This is the target, a Cro/Cl family transcriptional regulator (possibly just one domain of it): MAPNSLGEIIKKIRVPVVAKACGCSPRAIYKWIANGSLPRTDYTDETNYAEKIALASGGQFTAAQIREVSKPKAA
This is the starting binder, an antibody Fv with a heavy and a light chain: VH: EVQLVESGGVVVQPGGSLRLSCAASGFILRYSVTSWVRQAPGKGLEWVSLIEFAGNEKYYADSVKGRFTISRDNSKNSLYLQMSSLRAEDTALYYCASVRFEFTSGGSEPKEVWGKGTTVTVSS VL: DIQMTQSPSSLSASVGDRVTITCQASQVIYDLLNWYQQKPGKAPKLLIYDATTLQTGVPSRFSGSGSGTDFTFTISSLQPEDIATYYCQQDMGEAITFGPGTKVDIK

Co-folded model of the target and the binder:
Amino acid sequence: MAPNSLGEIIKKIRVPVVAKACGCSPRAIYKWIANGSLPRTDYTDETNYAEKIALASGGQFTAAQIREVSKPKAA
Amino acid sequence: EVQLVESGGVVVQPGGSLRLSCAASGFILRYSVTSWVRQAPGKGLEWVSLIEFAGNEKYYADSVKGRFTISRDNSKNSLYLQMSSLRAEDTALYYCASVRFEFTSGGSEPKEVWGKGTTVTVSS
Amino acid sequence: DIQMTQSPSSLSASVGDRVTITCQASQVIYDLLNWYQQKPGKAPKLLIYDATTLQTGVPSRFSGSGSGTDFTFTISSLQPEDIATYYCQQDMGEAITFGPGTKVDIK
Repeated sequence: MAPNSLGEIIKKIRVPVVAKACGCSPRAIYKWIANGSLPRTDYTDETNYAEKIALASGGQFTAAQIREVSKPKAA
Repeated sequence: EVQLVESGGVVVQPGGSLRLSCAASGFILRYSVTSWVRQAPGKGLEWVSLIEFAGNEKYYADSVKGRFTISRDNSKNSLYLQMSSLRAEDTALYYCASVRFEFTSGGSEPKEVWGKGTTVTVSS
Repeated sequence: DIQMTQSPSSLSASVGDRVTITCQASQVIYDLLNWYQQKPGKAPKLLIYDATTLQTGVPSRFSGSGSGTDFTFTISSLQPEDIATYYCQQDMGEAITFGPGTKVDIK
């Protein structure tokens, strides 16, 4: 099972839920949807948003799956 | 067969209490976002409450906050709405609705299931 | 809560006509806007999600456009089976809200 994009995962969980889980504004979450990626800090282990999103999904997705559908960006 | 079946709707006095049930079959309810949506006779749709996947995030319409409580029992694959301090304006057909994820790579769209509803009448 | 308005409240049109329904949100909801169809005695049916994306199996005469606060739902060529009430619904807020609905009839 593989979702097609980060935005699909976040929208299925719902933006306000992801925002609360990550401690971020809904605007920041929508930027992740629009970019199709988490912030660079989540790929450098400075933040753990993928893990928080995975927990908010009730374990339906792993942090690895969430990062896999997201295209990491060079700094 | 994927199905949601509501039950428990009856005629009840103002100020009374009532528990609605929604039983899911053909899919696992905890892998979905599940809501109660109501419709008063001749009126539009009104969202009532929602419970998220993990079951620890619950949301309510302002019109029902403090009076209604949503819950899910994963062992019974069922959703509940505990209603109290009922008012005439709570009279409606109550739908149970669920949005679930796909387990395959082919589906990227919401998969919605709606029940047929159960009628609550608050008669004064 | 995010309030949704719809216009018109009702309309009548002939088979083959283009029908347009508008929906406004009281605050920015990006593209987190769905369109539902409800026929009498039936549960609502999702037609369009994320403002513009047509649900699989929904005829191509249905379309959605807009983002932010202003959204439009269009039936390009009205058919007899399209008699229904149409609702917009936002999914940005903690509370979900529906618009008041637009009743579509055939002349």

Residue numbers simply run along each chain as shown, so they aren't Kabat or IMGT numbers.

The site is mostly helical and rich in positive charge. The target's Lys11, Lys12, Arg14 and Lys20 sit among greasier residues such as Ile13, Val15 and Val17, with Tyr30 to one side and a loop around Gln60 and Phe61 to the other. In the starting model, light-chain Asp31 and Asp50 form salt bridges with Lys11, while light-chain Asp91 and heavy-chain Glu52 do the same with Arg14. Heavy-chain Phe53 rests on Lys12, Ile13 and Ser57.

Everything here, structures and outcomes alike, is computed: the models are predicted and judged at the binding interface, not measured. Whether any of these designs binds in reality is unknown. Each step starts from the running best.

### Step 1: heavy-chain Glu52Thr, Thr104Ser

With Glu52Thr and Thr104Ser, the predicted association of this binder with the target seems to improve, so both swaps carry forward. Glu52 had a salt bridge with the target's Arg14 and a contact with Val17; Thr52 keeps only Val17. Residue 104 goes from a light touch on Met1 and Ala2 to nothing steady. The listed contacts don't explain the gain, though light-chain Asp91 may already satisfy Arg14's charge.

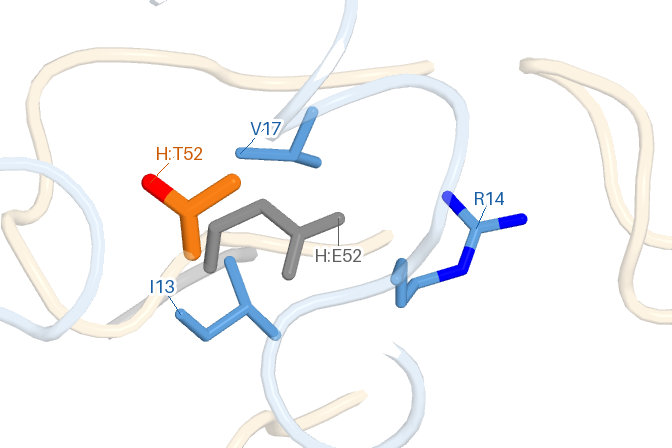
Close-up of heavy-chain Glu52Thr, with the old side chain gray, the new one orange and the target's Ile13, Arg14 and Val17 blue. Throughout, dashed lines are the polar contacts of just the one model drawn; a bond that most other predictions lack is treated as absent in the text.

### Step 2: heavy-chain Arg30Lys, Phe53Trp; light-chain Asp50Pro

What Arg30Lys, Phe53Trp and Asp50Pro produce together, where the target is concerned, is much weaker predicted binding. The running best stays put. Trp53 keeps Ser57 but loses Lys12 and Ile13, and Pro50 gives up the salt bridge with Lys11. Light-chain Leu32 also loses the target's Tyr30. A likely factor is that proline has no charge to offer Lys11, but the three swaps can't be separated.

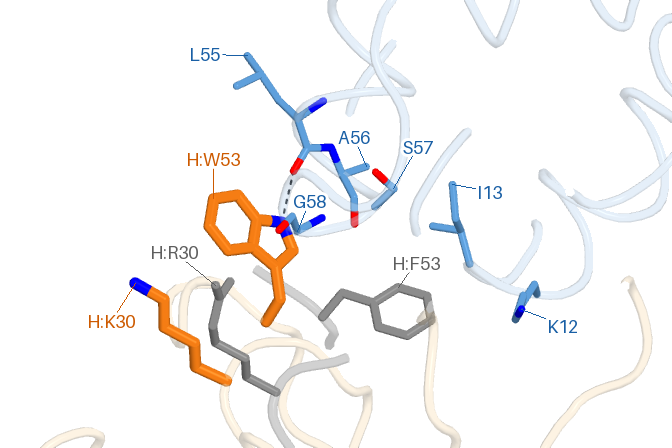
Close-up of heavy-chain Phe53Trp and Arg30Lys near the target's Lys12, Ile13, Leu55, Ala56, Ser57 and Gly58.

### Step 3: heavy-chain Tyr31Leu, Phe101Trp, Ser105Glu

According to the structural model, Tyr31Leu, Phe101Trp and Ser105Glu leave predicted binding about where it was, so they aren't carried forward. Leu31 still sits on the target's Gln60. Trp101 keeps Lys12 but drops Gln60 and Phe61, while Phe53 picks up Gln60. Glu105 only grazes Met1. My inference is that these small gains and losses roughly cancel.

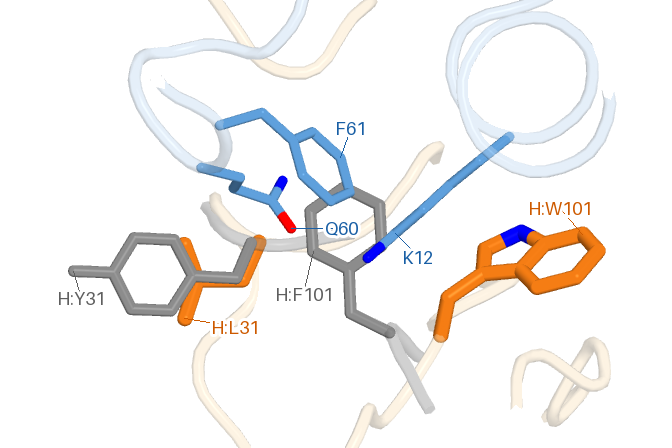
Close-up of heavy-chain Phe101Trp and Tyr31Leu near the target's Lys12, Gln60 and Phe61.

### Step 4: heavy-chain Glu102Gln, Phe103Thr; light-chain Gly93Ile

Basically, Glu102Gln, Phe103Thr and Gly93Ile push predicted binding downward, and the running best is unchanged. Phe103 covered the target's Met1, Ala2, Pro3, Lys12 and Phe61; Thr103 only brushes Met1 and Ala2. Gln102 loses a faint touch on Lys12, while Ile93 keeps its backbone hydrogen bond to Arg14. The lost greasy surface at 103 may contribute, but nothing here isolates it.

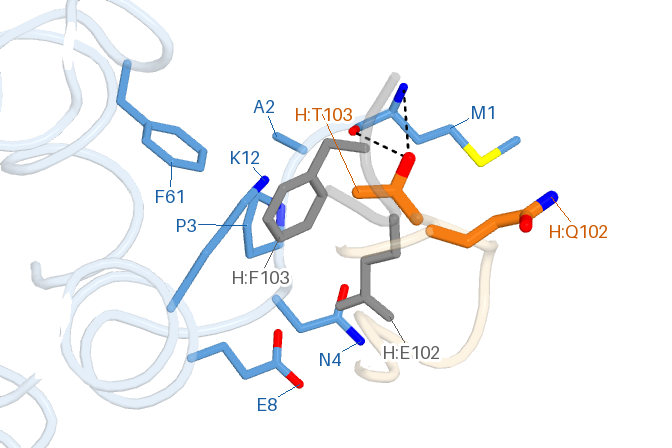
Close-up of heavy-chain Phe103Thr and Glu102Gln near the target's Met1, Ala2, Pro3, Asn4, Glu8, Lys12 and Phe61.

### Step 5: heavy-chain Ala54Lys, Pro110Lys

When introduced into this binder, Ala54Lys and Pro110Lys have next to no predicted effect on binding to the target, and they are left out. Ala54 lightly touched Leu55, Ala56 and Gly58; Lys54 now rests on Gly58. Residue 110 has no steady target contact either way. Lysine's long, flexible chain can probably find room at the edge of this patch.

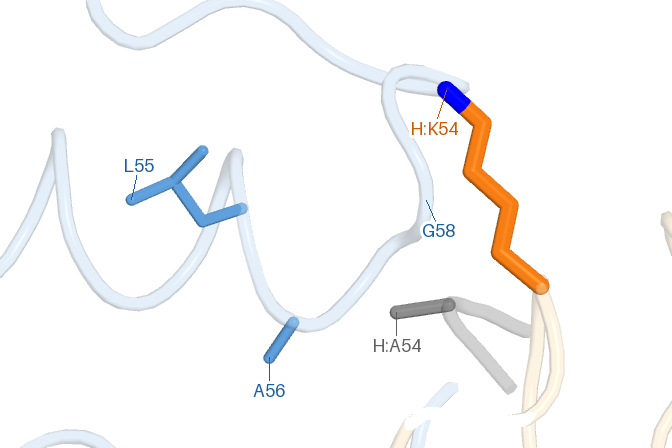
Close-up of heavy-chain Ala54Lys near the target's Leu55, Ala56 and Gly58.

### Step 6: heavy-chain Phe53Leu, Glu57Met, Phe103Ile

With Phe53Leu, Glu57Met and Phe103Ile, the predicted association of this binder with the target seems to hold, without earning a place in the running best. Leu53 keeps Ile13 and Ser57 but loses Lys12. Met57 gives up the salt bridge with Lys20, yet still lies on it and adds Val17. Ile103 loses all of Phe103's contacts. Leucine and methionine are still greasy, which may be why the set copes.

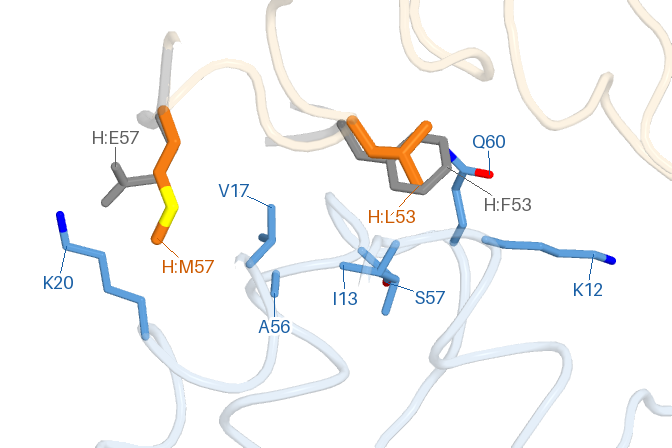
Close-up of heavy-chain Phe53Leu and Glu57Met near the target's Lys12, Ile13, Val17, Lys20, Ala56, Ser57 and Gln60.

### Step 7: heavy-chain Leu50Arg; light-chain Asp91Glu, Glu94Tyr

What Leu50Arg, Asp91Glu and Glu94Tyr produce, where the target is concerned, is far weaker predicted binding, so the running best stands. The model no longer settles on a trustworthy pose, so there are no new contacts to compare. Before the swaps, Leu50 lay against the target's Arg14, Asp91 formed a salt bridge with it, and Glu94 lightly touched Arg14 and Pro16. Putting an arginine beside Arg14 plausibly adds repulsion, but the swaps came as a set.

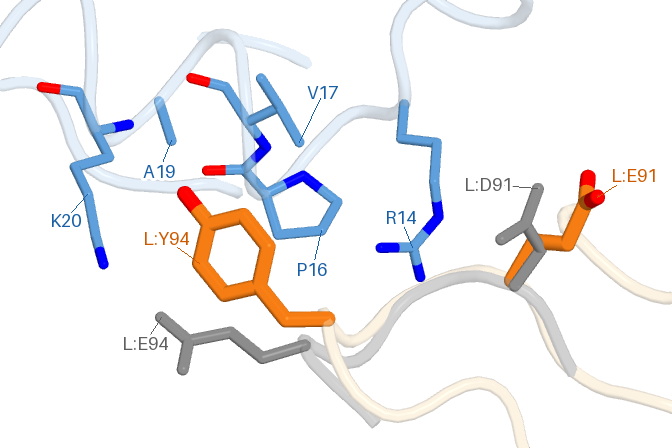
Close-up of light-chain Glu94Tyr and Asp91Glu laid onto the earlier design's pose, near the target's Arg14, Pro16, Val17, Ala19 and Lys20.

### Step 8: heavy-chain Phe53Arg, Glu57Lys

According to the structural model, Phe53Arg and Glu57Lys sharply decrease predicted binding to the target, and neither is kept. Again no reliable pose comes out. Phe53 had been resting on Lys12, Ile13 and Ser57, and Glu57 had been paired with Lys20. Both replacements bring positive charge towards target lysines, so repulsion is a reasonable inference for the pair.

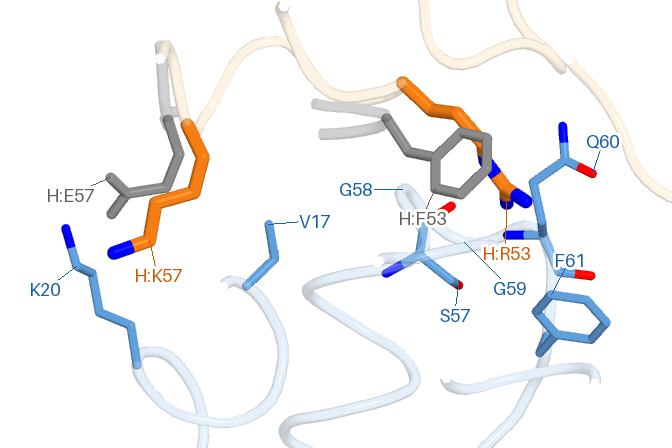
Close-up of heavy-chain Phe53Arg and Glu57Lys laid onto the earlier design's pose, near the target's Val17, Lys20, Ser57, Gly58, Gly59, Gln60 and Phe61.

### Step 9: heavy-chain Tyr31Leu, Ser32Asn, Phe101Trp

Basically, Tyr31Leu, Ser32Asn and Phe101Trp push predicted binding upward, and all three join the running best. Leu31 stays on the target's Gln60 and gains backbone hydrogen bonds to Lys12 and Gln60. Trp101 swaps Gln60 and Phe61 for Lys11, keeping Lys12. Elsewhere, Phe103 reaches Glu8, and Ser104 and Ser105 form backbone hydrogen bonds to Asn4. Asn32 touches nothing steadily. Step 3 had the same Leu31 and Trp101 but with Glu105, and only held level; the contacts don't say whether Asn32 or the absence of Glu105 makes the difference.

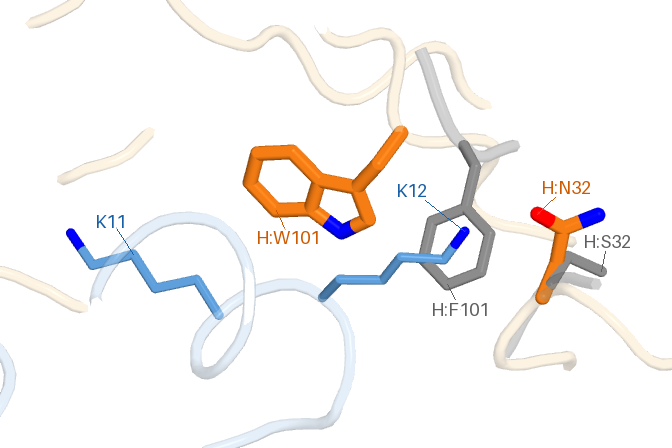
Close-up of heavy-chain Phe101Trp and Ser32Asn, with the old binder laid onto the new pose, near the target's Lys11 and Lys12.

### Step 10: heavy-chain Tyr59Lys; light-chain Leu32Asn, Glu94Tyr

When introduced into this binder, Tyr59Lys, Leu32Asn and Glu94Tyr badly impair predicted binding to the target, so the running best stays as it is. No dependable pose emerges. Tyr59 had been against the target's Val17, and Leu32 against Lys11, Val15 and Tyr30. Replacing greasy contacts with a charged and a polar side chain probably hurts, though Glu94Tyr changes at the same time.

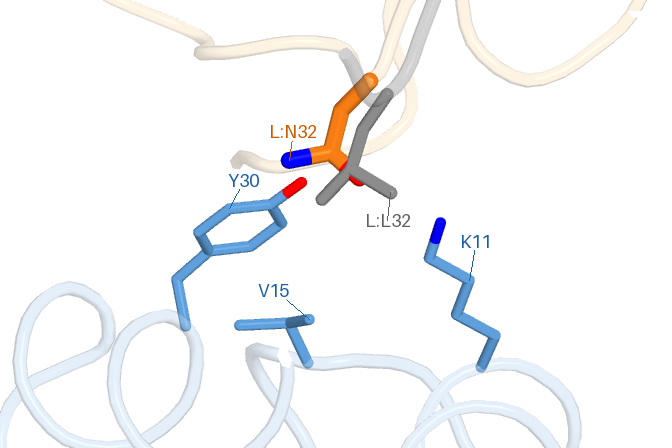
Close-up of light-chain Leu32Asn laid onto the earlier design's pose, near the target's Lys11, Val15 and Tyr30.

### Step 11: heavy-chain Ala54Ser, Ser104Gly; light-chain Met92Phe

With Ala54Ser, Ser104Gly and Met92Phe, the predicted association of this binder with the target seems to stay level, and the swaps are dropped. Phe92 keeps Met92's contacts with Val15 and Pro26, as one greasy side chain replacing another might. Gly104 keeps its backbone hydrogen bond to Asn4. Glu57 regains Lys20, while Ser105 loses Asn4 and light-chain Asp31 loses its salt bridge with Lys11.

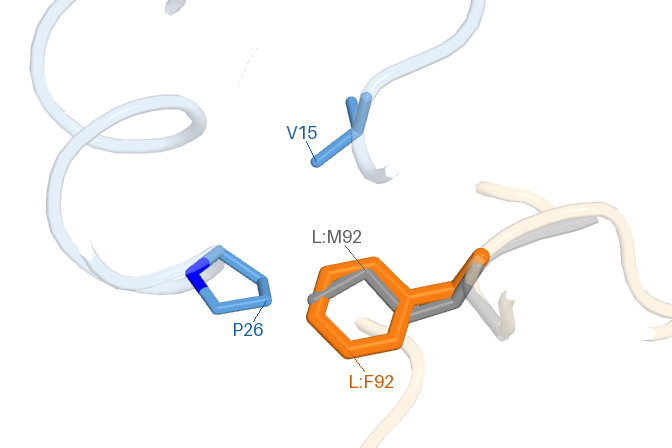
Close-up of light-chain Met92Phe near the target's Val15 and Pro26.

### Step 12: heavy-chain Ala54Lys, Glu102Tyr

What Ala54Lys and Glu102Tyr produce, where the target is concerned, is essentially unaltered predicted binding, so the running best doesn't move. Lys54 leans on Leu55 this time, and residue 102 has no steady contact before or after. Ser105 loses its backbone hydrogen bond to Asn4. Position 54 looks peripheral, which would fit the small effect.

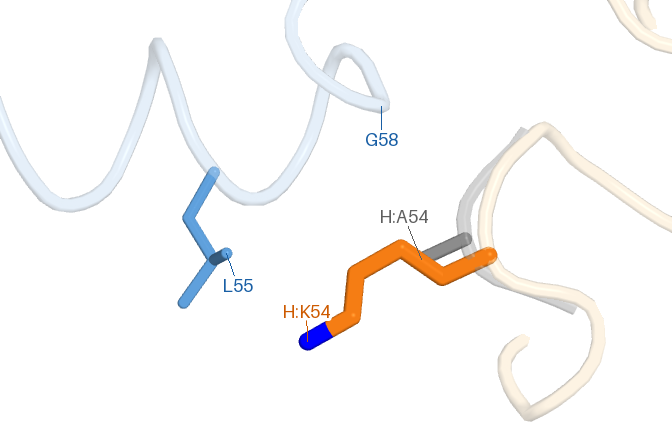
Close-up of heavy-chain Ala54Lys near the target's Leu55 and Gly58.

### Step 13: heavy-chain Phe103Lys; light-chain Met92Trp

According to the structural model, Phe103Lys and Met92Trp leave predicted binding to the target roughly unaffected, and they aren't adopted. Lys103 loses everything Phe103 covered: Met1, Ala2, Pro3, Glu8, Lys12 and Phe61. Several backbone hydrogen bonds go too, from Leu31 to Lys12 and from Ser104 and Ser105 to Asn4. In return, Trp92 adds the target's Tyr30 to Val15 and Pro26, Glu57 regains Lys20, and Glu94 gains a backbone hydrogen bond to Arg14. Trp92's larger aromatic surface may offset some of the loss.

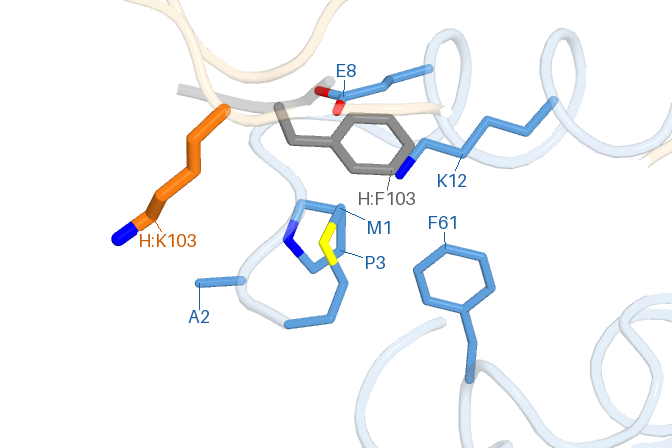
Close-up of heavy-chain Phe103Lys near the target's Met1, Ala2, Pro3, Glu8, Lys12 and Phe61.

### Step 14: light-chain Tyr30Ile, Asp91Glu, Glu94Ala

Basically, Tyr30Ile, Asp91Glu and Glu94Ala push predicted binding downward, and the running best is kept. Ile30 still contacts the target's Tyr30, but Glu91 only brushes Arg14 where Asp91 had a salt bridge. Leu32 and Asp50 lose contact with Lys11, and Met92 loses Val15. Glutamate has the same charge as aspartate but a longer chain, so the fit at Arg14 may be length-sensitive; the other two swaps blur that reading.

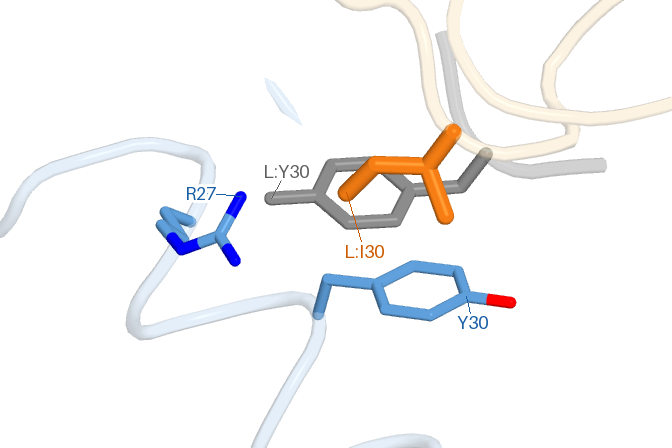
Close-up of light-chain Tyr30Ile near the target's Arg27 and Tyr30.

### Step 15: heavy-chain Ala54Lys; light-chain Met92Phe

When introduced into this binder, Ala54Lys and Met92Phe have little predicted effect on binding to the target, so neither is carried on. Lys54 rests on Gly58, and Phe92 again keeps Val15 and Pro26. Asp31 loses its salt bridge with Lys11, apparently without much cost, perhaps because Asp50 also offers Lys11 a negative charge.

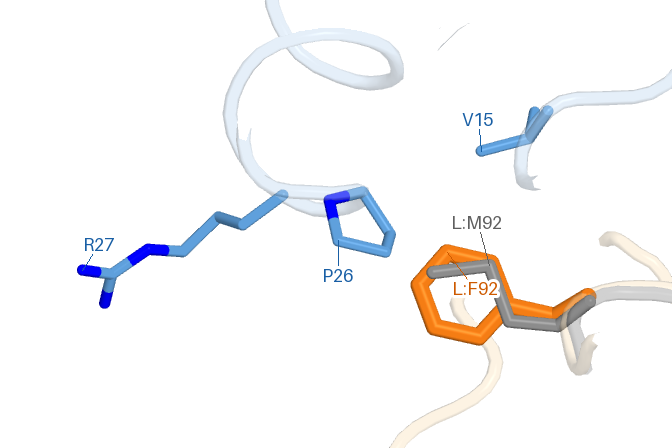
Close-up of light-chain Met92Phe near the target's Val15, Pro26 and Arg27.

### Step 16: heavy-chain Phe53His, Trp101Glu

With Phe53His and Trp101Glu, the predicted association of this binder with the target seems to deteriorate, and the running best remains. His53 keeps Lys12 and Ser57 but loses Ile13; Glu101 keeps Lys12 but loses Lys11. Phe103 also loses Glu8, though Glu57 regains Lys20. Both new side chains are more polar, which probably suits these contacts less well, even with lysines close by.

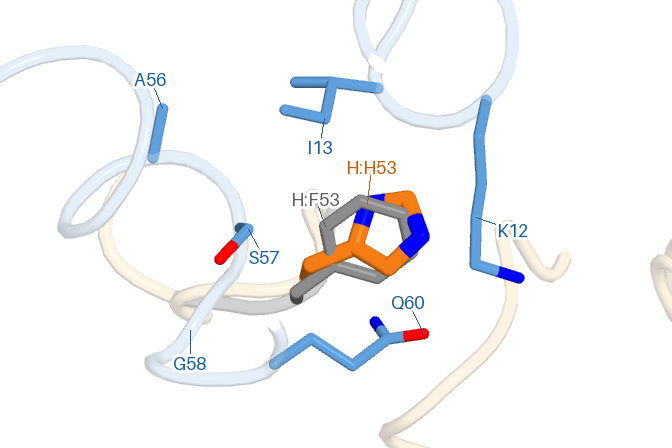
Close-up of heavy-chain Phe53His near the target's Lys12, Ile13, Ala56, Ser57, Gly58 and Gln60.

### Where it ends up

The overall best is the step 9 design, predicted to bind better than the start. It carries heavy-chain Tyr31Leu, Ser32Asn, Glu52Thr, Phe101Trp and Thr104Ser: VH: EVQLVESGGVVVQPGGSLRLSCAASGFILRLNVTSWVRQAPGKGLEWVSLITFAGNEKYYADSVKGRFTISRDNSKNSLYLQMSSLRAEDTALYYCASVRWEFSSGGSEPKEVWGKGTTVTVSS VL: DIQMTQSPSSLSASVGDRVTITCQASQVIYDLLNWYQQKPGKAPKLLIYDATTLQTGVPSRFSGSGSGTDFTFTISSLQPEDIATYYCQQDMGEAITFGPGTKVDIK

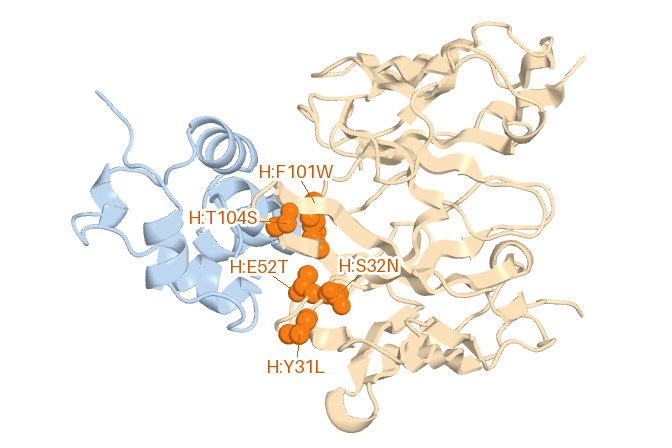
The whole final complex, with the target pale blue, the binder pale orange and the side chains that differ from the start shown as orange spheres.

### What this target wants from a binder

The predictions favor acids on the light chain facing the target's positive patch: Asp50 towards Lys11 and Asp91 towards Arg14. Both steps with Asp91Glu lose ground, as does the one with Asp50Pro, but always alongside other swaps. More acid isn't automatically better, since the step that removes heavy-chain Glu52 is predicted to improve binding.

Greasy side chains look right at heavy-chain 50, 53 and 59 and at light-chain 32. At 53, Phe or Leu seems safer than Trp, His or Arg. Trp101, lying on Lys11 and Lys12, belongs to the best set, though its own share is unknown.

Some positions look forgiving. Light-chain 92 accepts Met, Phe or Trp, and heavy-chain 54 accepts Ala, Ser or Lys. Heavy-chain 103 makes many contacts, yet sets with Ile or Lys there hold level, so its contact list probably overstates its importance.

The main thing to avoid is new positive charge at heavy-chain 50, 53, 57 or 59: every set containing one is predicted to do far worse. Light-chain Glu94Tyr also appears only in sets that collapse, so it's a risk, not a proven culprit.